# Tuning a nanobody against myotubularin related protein 7

The target is this portion of myotubularin related protein 7: MEHIRTPKVENVRLVDRVSPKKAALGTLYLTATHVIFVENSPDTRKETWILHSQISTIEKQATTATGCPLLIRCKNFQIIQLIIPQERDCHDVYISLIRLARPGS

The starting nanobody is: QVQLQESGGGLVQPGGSLRLSCAASGSIFIISLVGWYRQAPGKQREPVAISLEINENVYAEPVKGRFTISRDNAQNKVYLQMNSLKPEDTAVYYCWLEIDLLEFESWGQGTQVTVSS

Computed backbone of the complex, before any changes:
């Protein structure tokens, strides 16, 4: 059974729900101020930074065969979906983001 | 438990350079995210540069191309080379470390960097 021992979650898929395109596969990092997603592709190595204080809501959806979805809605109306392979990692990310993104926290 | 101690801050002229150093105590440095944050008066603390993994670094947009983070896992140190310094870089710079999705987080006490004529 694999569990988190580092500050990252691997094999996460990121979908931008406002501009739908193929899910990007990458690694998720939580930092003191931002969620950072780095795409695995060495050619593109695109970074997505989401400021915790810009998150309006976080919804953990039911786990499916493709993974555990987290739906993140931002104050600028951006909607990001993360699909996390392991339910345990999904729960841990969700709990951490709720604590970090709360207004007044 | 990890303690962090910064050094290398000071007063420097615009266009100058400084190298910040952070020494970490404890055995978990190698598996950690480590990096630098800064806070200017009246502003929120913001990221500057983070070493995500041994060969994977990210930088805040205002410092890209001017600042370089480096990591010495053998000595438990992280460095920030700051070149082409500008007055807007004036801030207290904090060393920062985390593991396990922010389950454990540690901050240094900060070192002042002032960029002024």
């Amino acid at each position: 059974m694999e569990h988190i021992r580092t500050p990252k979650v691997e094999n996460v898929r990121l979908v931008d729900r406002v501009s739908p395109k193929k899910a990007a596969l990458g690694t998720l990092y939580l930092t003191a101020t931002h969620v950072i997603f780095v795409e695995n592709s060495p050619d593109t190595r695109k970074e997505t930074w989401i400021l915790h204080s810009q998150i309006s809501t976080i919804e953990k959806q039911a786990t499916t065969a493709t993974g555990c979805p987290l739906l993140i809605r931002c104050k600028n109306f951006q909607i990001i979906q993360l699909i996390i392979p392991q339910e345990r990692d999904c729960h841990d990310v969700y709990i951490s983001l709720i604590r970090l993104a709360r207004p007044g926290s | 438990q990890v303690q962090l101690q910064e050094s290398g801050g000071g007063l420097v002229q615009p266009g100058g350079s400084l190298r910040l150093s952070c020494a970490a105590s404890g055995s978990i440095f190698i598996i950690s995210l480590v990096g630098w944050y800064r806070q200017a008066p009246g502003k929120q603390r913001e990221p500057v540069a983070i070493s995500l993994e041994i060969n994977e670094n990210v930088y805040a947009e205002p410092v890209k191309g001017r600042f370089t983070i480096s990591r010495d896992n053998a000595q438990n140190k992280v460095y920030l080379q700051m070149n082409s310094l500008k007055p807007e870089d004036t801030a207290v710079y904090y060393c920062w470390l985390e593991i396990d999705l922010l389950e454990f987080e540690s901050w240094g006490q900060g070192t002042q960097v002032t960029v002024s004529s």

On the target, the site combines an N-terminal loop (Met1 to Pro7), strands carrying Lys8, Tyr29, Leu30, His34, Ile36, Glu47 and Trp49, and a loop from Thr31 to Thr33. The nanobody meets it with all three CDRs and part of its framework. Numbering is sequential along each chain, with no antibody scheme. Every structure and binding outcome here is computed, and nothing has been measured.

## 1. E56V/E98L/E105Q

As far as predicted binding goes, E56V/E98L/E105Q is beneficial. In CDR2, Val56 gives up a salt bridge to target Arg45 and only grazes Tyr29. In CDR3, Leu98 rests against target Pro7, which the glutamate merely brushed, while Gln105 stays marginal. Binder Leu101 gains a backbone hydrogen bond to target Arg5, and Leu102 leaves target Leu30 and Thr31.

Putting a hydrocarbon beside the proline ring plausibly helps, though the credit cannot be divided. All three substitutions carry forward.

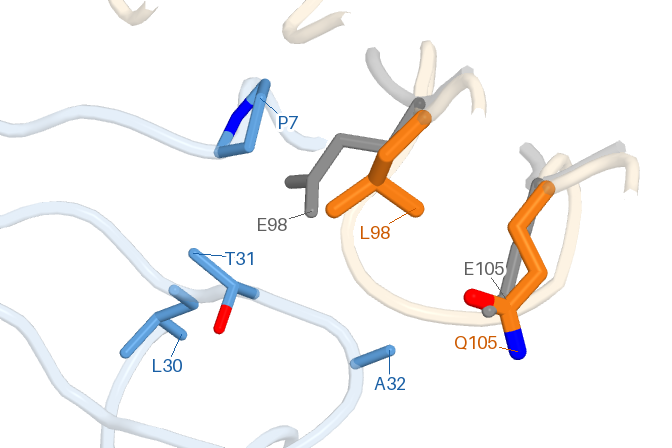
E98L and E105Q near target Pro7, Leu30, Thr31 and Ala32, with old side chains gray, new ones orange and target residues blue. Dashes in these pictures mark polar contacts in a single prediction; the discussion ignores those that don't recur across predictions.

## 2. L52S/L101D/L102V

L52S/L101D/L102V: a much worse predicted binder, with no reliable placement on the target. In the best design so far, CDR2 Leu52 lies against target Tyr29. In CDR3, Leu101 covers target Arg5 to Pro7 and Leu30, while Leu102 meets Arg5, Ile95 and Ser96. Shortening all three probably strips away nonpolar contact, and Asp101 would put a charge in a greasy spot.

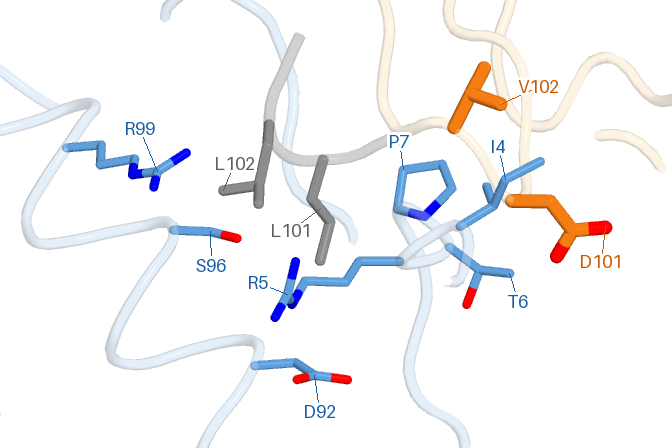
L101D and L102V laid onto the earlier pose, near target Arg5, Pro7 and Ser96.

## 3. L33A/E53L/I99N

For L33A/E53L/I99N, predicted binding is far weaker than that of the best design so far. No credible complex emerges. CDR1 Leu33 normally spans target Pro7 and Tyr29, which alanine may be too short to do. Leucine cannot reproduce binder Glu53's salt bridge to target Lys8 or its hydrogen bond to Tyr29. Ile99 only skims the target's N-terminal loop, so the other two substitutions are likelier culprits.

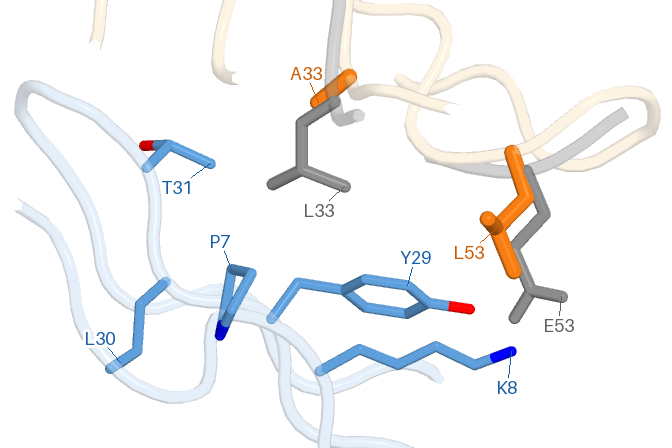
E53L and L33A beside target Pro7, Lys8 and Tyr29.

## 4. L33F/L52I/L101I

When L33F/L52I/L101I is modeled, the complex is strongly destabilized. Phe33 keeps target Pro7 and Tyr29 and adds Lys8, and Ile52 still reaches Tyr29. However, Ile101 moves from the N-terminal loop toward target Thr31 and Leu100, losing its backbone bond to Arg5. Binder Glu53 lets go of Tyr29, and Asp100 loses its own hydrogen bond to Arg5. These substitutions are all hydrophobic, which suggests that shape matters as much as greasiness.

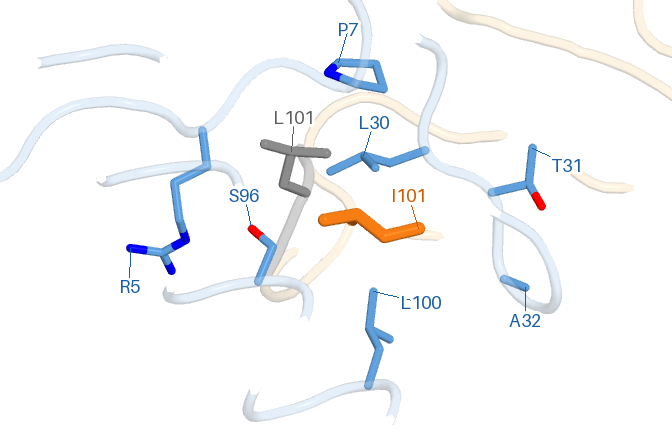
L101I among target Arg5, Pro7, Leu30, Thr31 and Leu100.

## 5. L52R/N57S/L98F

L52R/N57S/L98F is predicted to be highly detrimental to binding. The model finds no dependable pose, so any explanation rests on the old contacts. Arg52 brings a long cation to target Tyr29, not far from Lys8, and Phe98 may be too bulky where leucine meets target Pro7. Binder Asn57 has only a glancing contact with target Glu47 to lose.

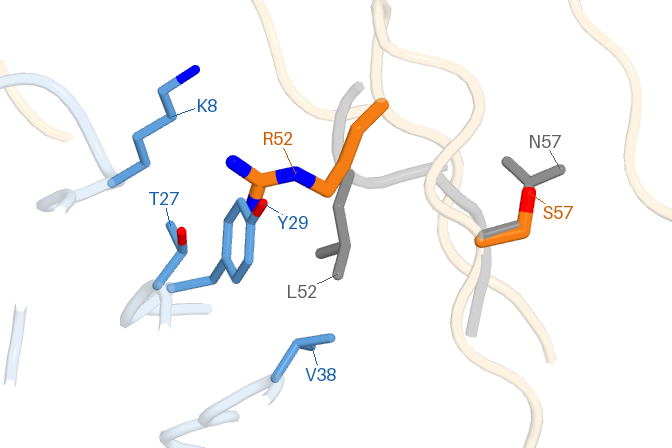
L52R and N57S laid onto the earlier pose, near target Lys8, Tyr29 and Val38.

## 6. L33F/L52I/L102M

L33F/L52I/L102M: a far worse binder by prediction, without a convincing pose. Methionine replaces the leucine lying against target Arg5, Ile95 and Ser96, but Leu101 is intact. Since mutant 4 shares L33F/L52I, suspicion falls on that pair, both of which border target Tyr29. Neither member is tested alone.

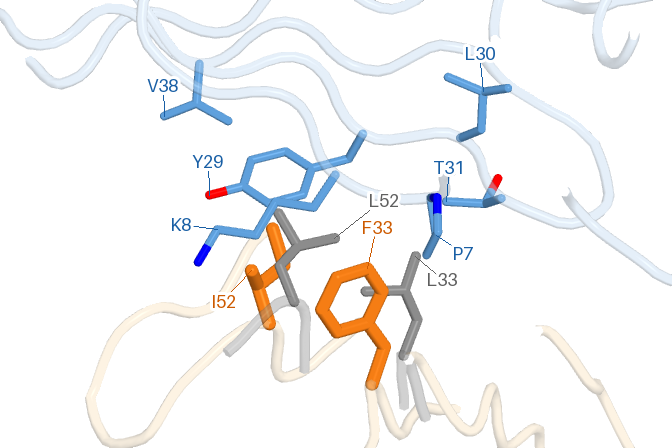
L33F and L52I around target Pro7, Lys8 and Tyr29.

## 7. L33A/E53L/L101F

The computed binding of L33A/E53L/L101F falls well below that of the best design so far. It cannot be placed with confidence. Phe101 might crowd the space between target Pro7 and Leu30, but the result needs no such explanation. As in mutant 3, L33A/E53L removes side chains that hold target Pro7, Lys8 and Tyr29.

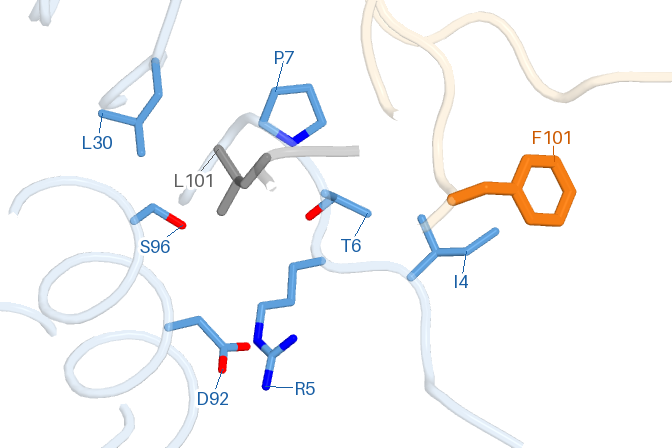
L101F laid onto the earlier pose, near target Arg5, Thr6, Pro7 and Leu30.

## 8. L52A/D100Y

Modeling L52A/D100Y gives a destabilized complex. Ala52 still touches target Tyr29, though with less surface to offer. CDR3 Asp100 had contacted target Ile4 and hydrogen-bonded to the Arg5 backbone, whereas Tyr100 leans on Pro7. The pose shifts: binder Leu101 loses its backbone bond to Arg5, while Leu98 reaches Ile4 and Glu103 reaches Arg5. Either thinner cover on Tyr29 or the bulky new ring could account for the loss.

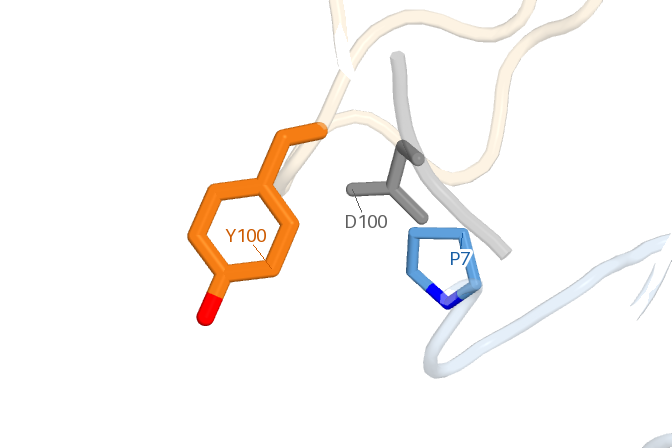
D100Y beside target Pro7, with the old binder laid onto the new pose.

## 9. L52H/L102V

For predicted binding, L52H/L102V is severely detrimental. No trustworthy pose results. Histidine offers target Tyr29 a rigid, polar ring in place of leucine, and valine has less reach toward target Ile95 and Ser96. Mutant 2 also changes both positions, so their effects remain entangled.

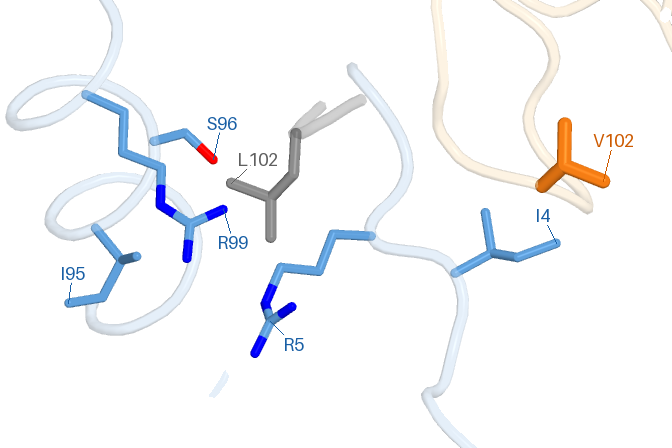
L102V laid onto the earlier pose, near target Arg5, Ile95 and Ser96.

## 10. V58K/L102D

V58K/L102D: a much poorer binder in the model, again with no settled pose. CDR2 Val58 sits against target Glu47 and Trp49. Lysine might seem a good partner for that glutamate, but it sacrifices a compact nonpolar contact with the tryptophan. Asp102 also puts a charge near target Ile95, so either substitution could be responsible.

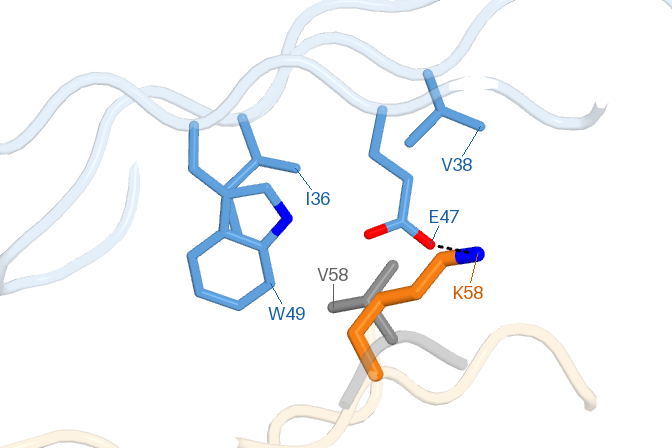
V58K near target Ile36, Val38, Glu47 and Trp49.

## 11. L33M/V34A/D100P

Predicted binding for L33M/V34A/D100P is stronger than that of the best design so far. Met33 preserves the contacts with target Pro7 and Tyr29, and CDR1 position 34 has no lasting contact before or after. Pro100 abandons the aspartate's hold on target Ile4 and Arg5, and the pose shifts. Binder Leu101 loses its backbone bond to Arg5 and Tyr37 its bond to Ala32, but Leu98 reaches Ile4 and Glu103 pairs with the Ile4 backbone. Binder Glu53 also escapes the like charge of target Glu10.

Proline may favor a CDR3 shape that suits the N-terminal loop, although nothing isolates its effect. Mutant 8 shifts in a partly similar way yet loses, so movement alone is not enough. All three substitutions are kept.

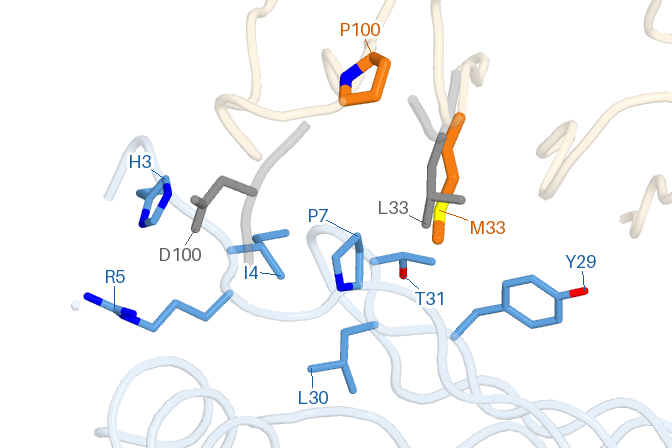
L33M and D100P with target Ile4, Arg5, Pro7 and Tyr29.

## 12. Y59N/L102F

With Y59N/L102F, the modeled complex is essentially unaffected. CDR2 position 59 stays at the fringe of target Trp49, and position 102, now displaced, only brushes target His3 as either leucine or phenylalanine. Such peripheral positions plausibly tolerate change. A salt bridge appears between framework Lys64 and target Glu47 without a net gain, and neither substitution is kept.

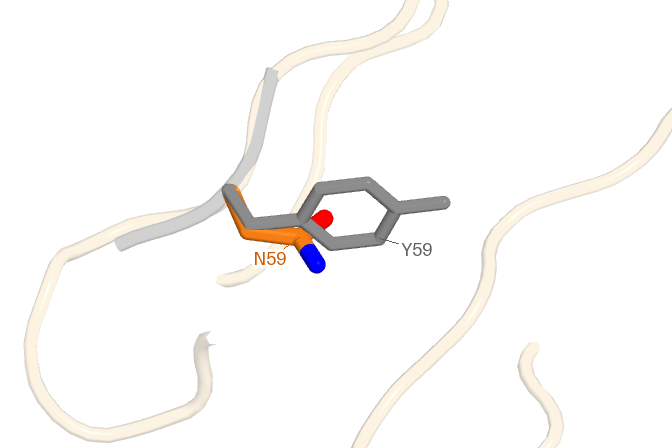
Y59N, with no target residue close enough to be drawn.

## 13. E53Y/L98Y/F104K

In terms of expected binding, E53Y/L98Y/F104K is detrimental. Tyr98 retains target Ile4 and Pro7 and adds a hydrogen bond to the Ile4 backbone. CDR3 Lys104 meets target Met1 and His3, where phenylalanine met Glu2. Tyr53 touches target Lys8 but forfeits both the salt bridge and the hydrogen bond to Tyr29, a loss that may outweigh the new contacts.

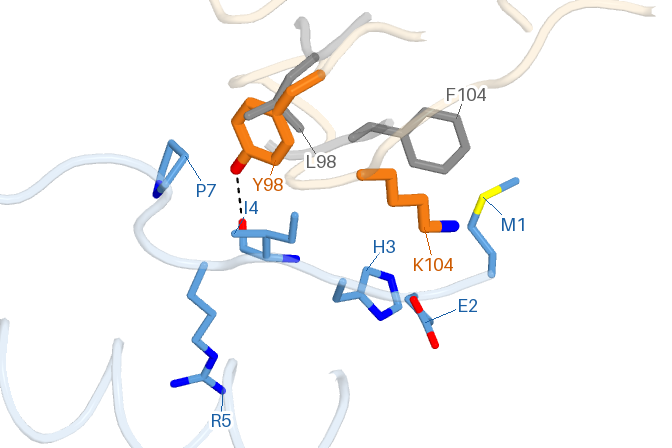
L98Y and F104K along target Met1 to Arg5 and Pro7.

## 14. L52R/E103L/Q105R

L52R/E103L/Q105R: a far worse predicted binder that finds no reliable pose. Binder Leu52 now touches target Ile36 as well as Tyr29, an unpromising setting for arginine, which also features in mutant 5. Leu103 removes an acid beside target Arg5. Arg105 replaces a glutamine that hydrogen-bonds to the backbone of target Met1 and Glu2. Added positive charge near His3, Arg5 and Lys8 may be part of the problem.

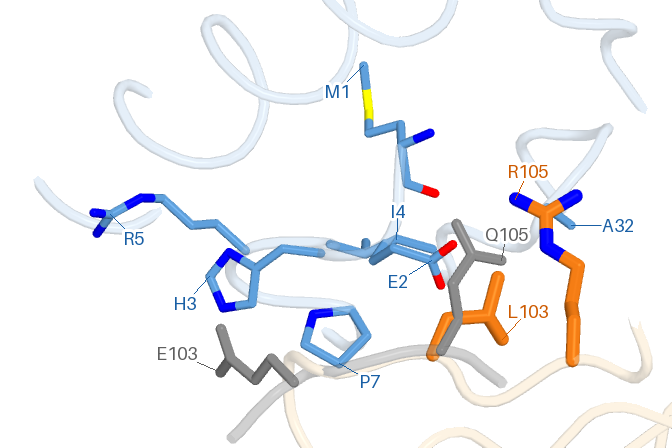
E103L and Q105R laid onto the earlier pose, along target Met1 to Arg5.

## 15. E53D/E103G/Q105N

E53D/E103G/Q105N is computed to bind about on par with the best design so far. Asp53 keeps the salt bridge to target Lys8 but loses Tyr29. Gly103 and Asn105 make only faint contact with the N-terminal loop, and the backbone bonds at both positions disappear. The contacts do not explain why this costs so little, though the result suggests that an acid at 53 matters more than its length. The substitutions are not carried forward.

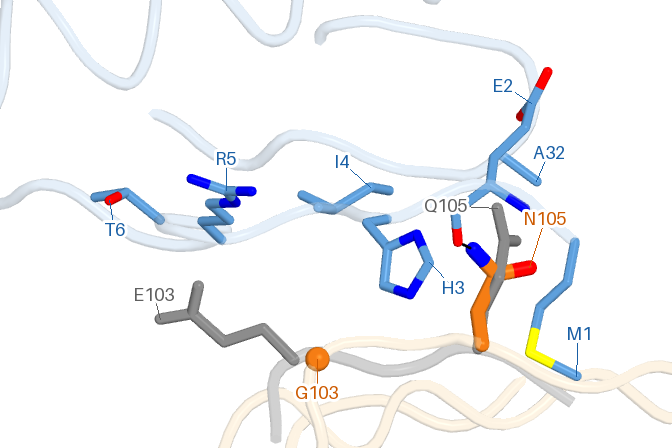
Q105N and E103G near target Glu2, His3, Ile4 and Arg5.

## 16. F29V/E103G

When F29V/E103G is modeled, the complex is stabilized. CDR1 position 29 has no persistent target contact with either side chain. Gly103 drops the contact with target Arg5 but here keeps the backbone bond to Ile4, and binder Gln105 now lies against target Met1. Glycine may let CDR3 settle along the target's backbone, but it gives no net gain in mutant 15, and an indirect effect of Val29 is possible. Both substitutions are kept.

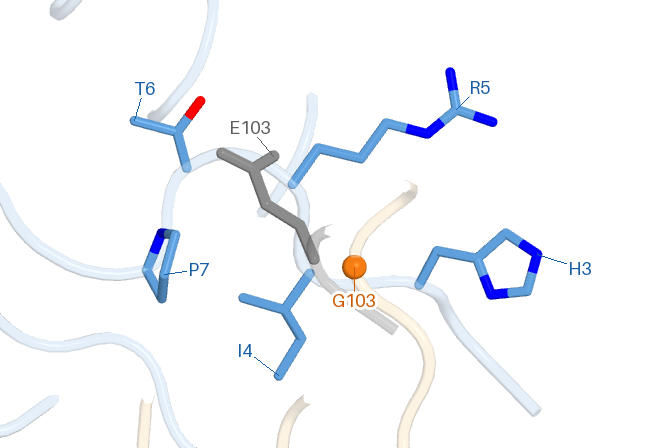
E103G beside target His3, Ile4 and Arg5.

## The resulting design

The best design overall is mutant 16: QVQLQESGGGLVQPGGSLRLSCAASGSIVIISMAGWYRQAPGKQREPVAISLEINVNVYAEPVKGRFTISRDNAQNKVYLQMNSLKPEDTAVYYCWLLIPLLGFQSWGQGTQVTVSS

It carries F29V/L33M/V34A/E56V/E98L/D100P/E103G/E105Q. Its interface is modeled with confidence, and its predicted binding is far better than the starting nanobody's.

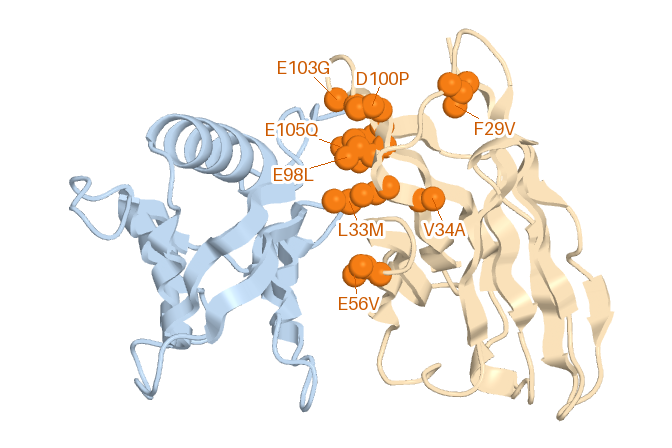
The final complex, with the target pale blue, the binder pale orange and side chains that differ from the start as orange spheres.

## What this target wants

The predictions favor flexible aliphatic side chains around target Pro7 and Tyr29: methionine or leucine at binder position 33, and leucine at 52 and 98. Beside them, they favor an acid at 53 to pair with target Lys8, with glutamate also reaching Tyr29. Along the target's N-terminal loop, the best model relies on backbone hydrogen bonds from Gly103 and Gln105, with proline at 100.

The rest of the interface is largely nonpolar. Binder Tyr37, Ile50, Trp96 and Trp107 cover target Thr31 to Thr33, while Pro47 and Val58 meet Trp49, and Lys64 adds a salt bridge to Glu47. Apart from Val58, these are never varied, so their preferences are untested.

The predictions discourage replacing Leu52, putting alanine or phenylalanine at 33, removing the acid at 53, and charging nonpolar contacts such as Val58. Changing Leu101 or Leu102 also goes with large losses while they sit in the interface, though 102 accepts phenylalanine after the pose shifts. Every mutant combines substitutions, so these are patterns across variants rather than proven single-residue effects.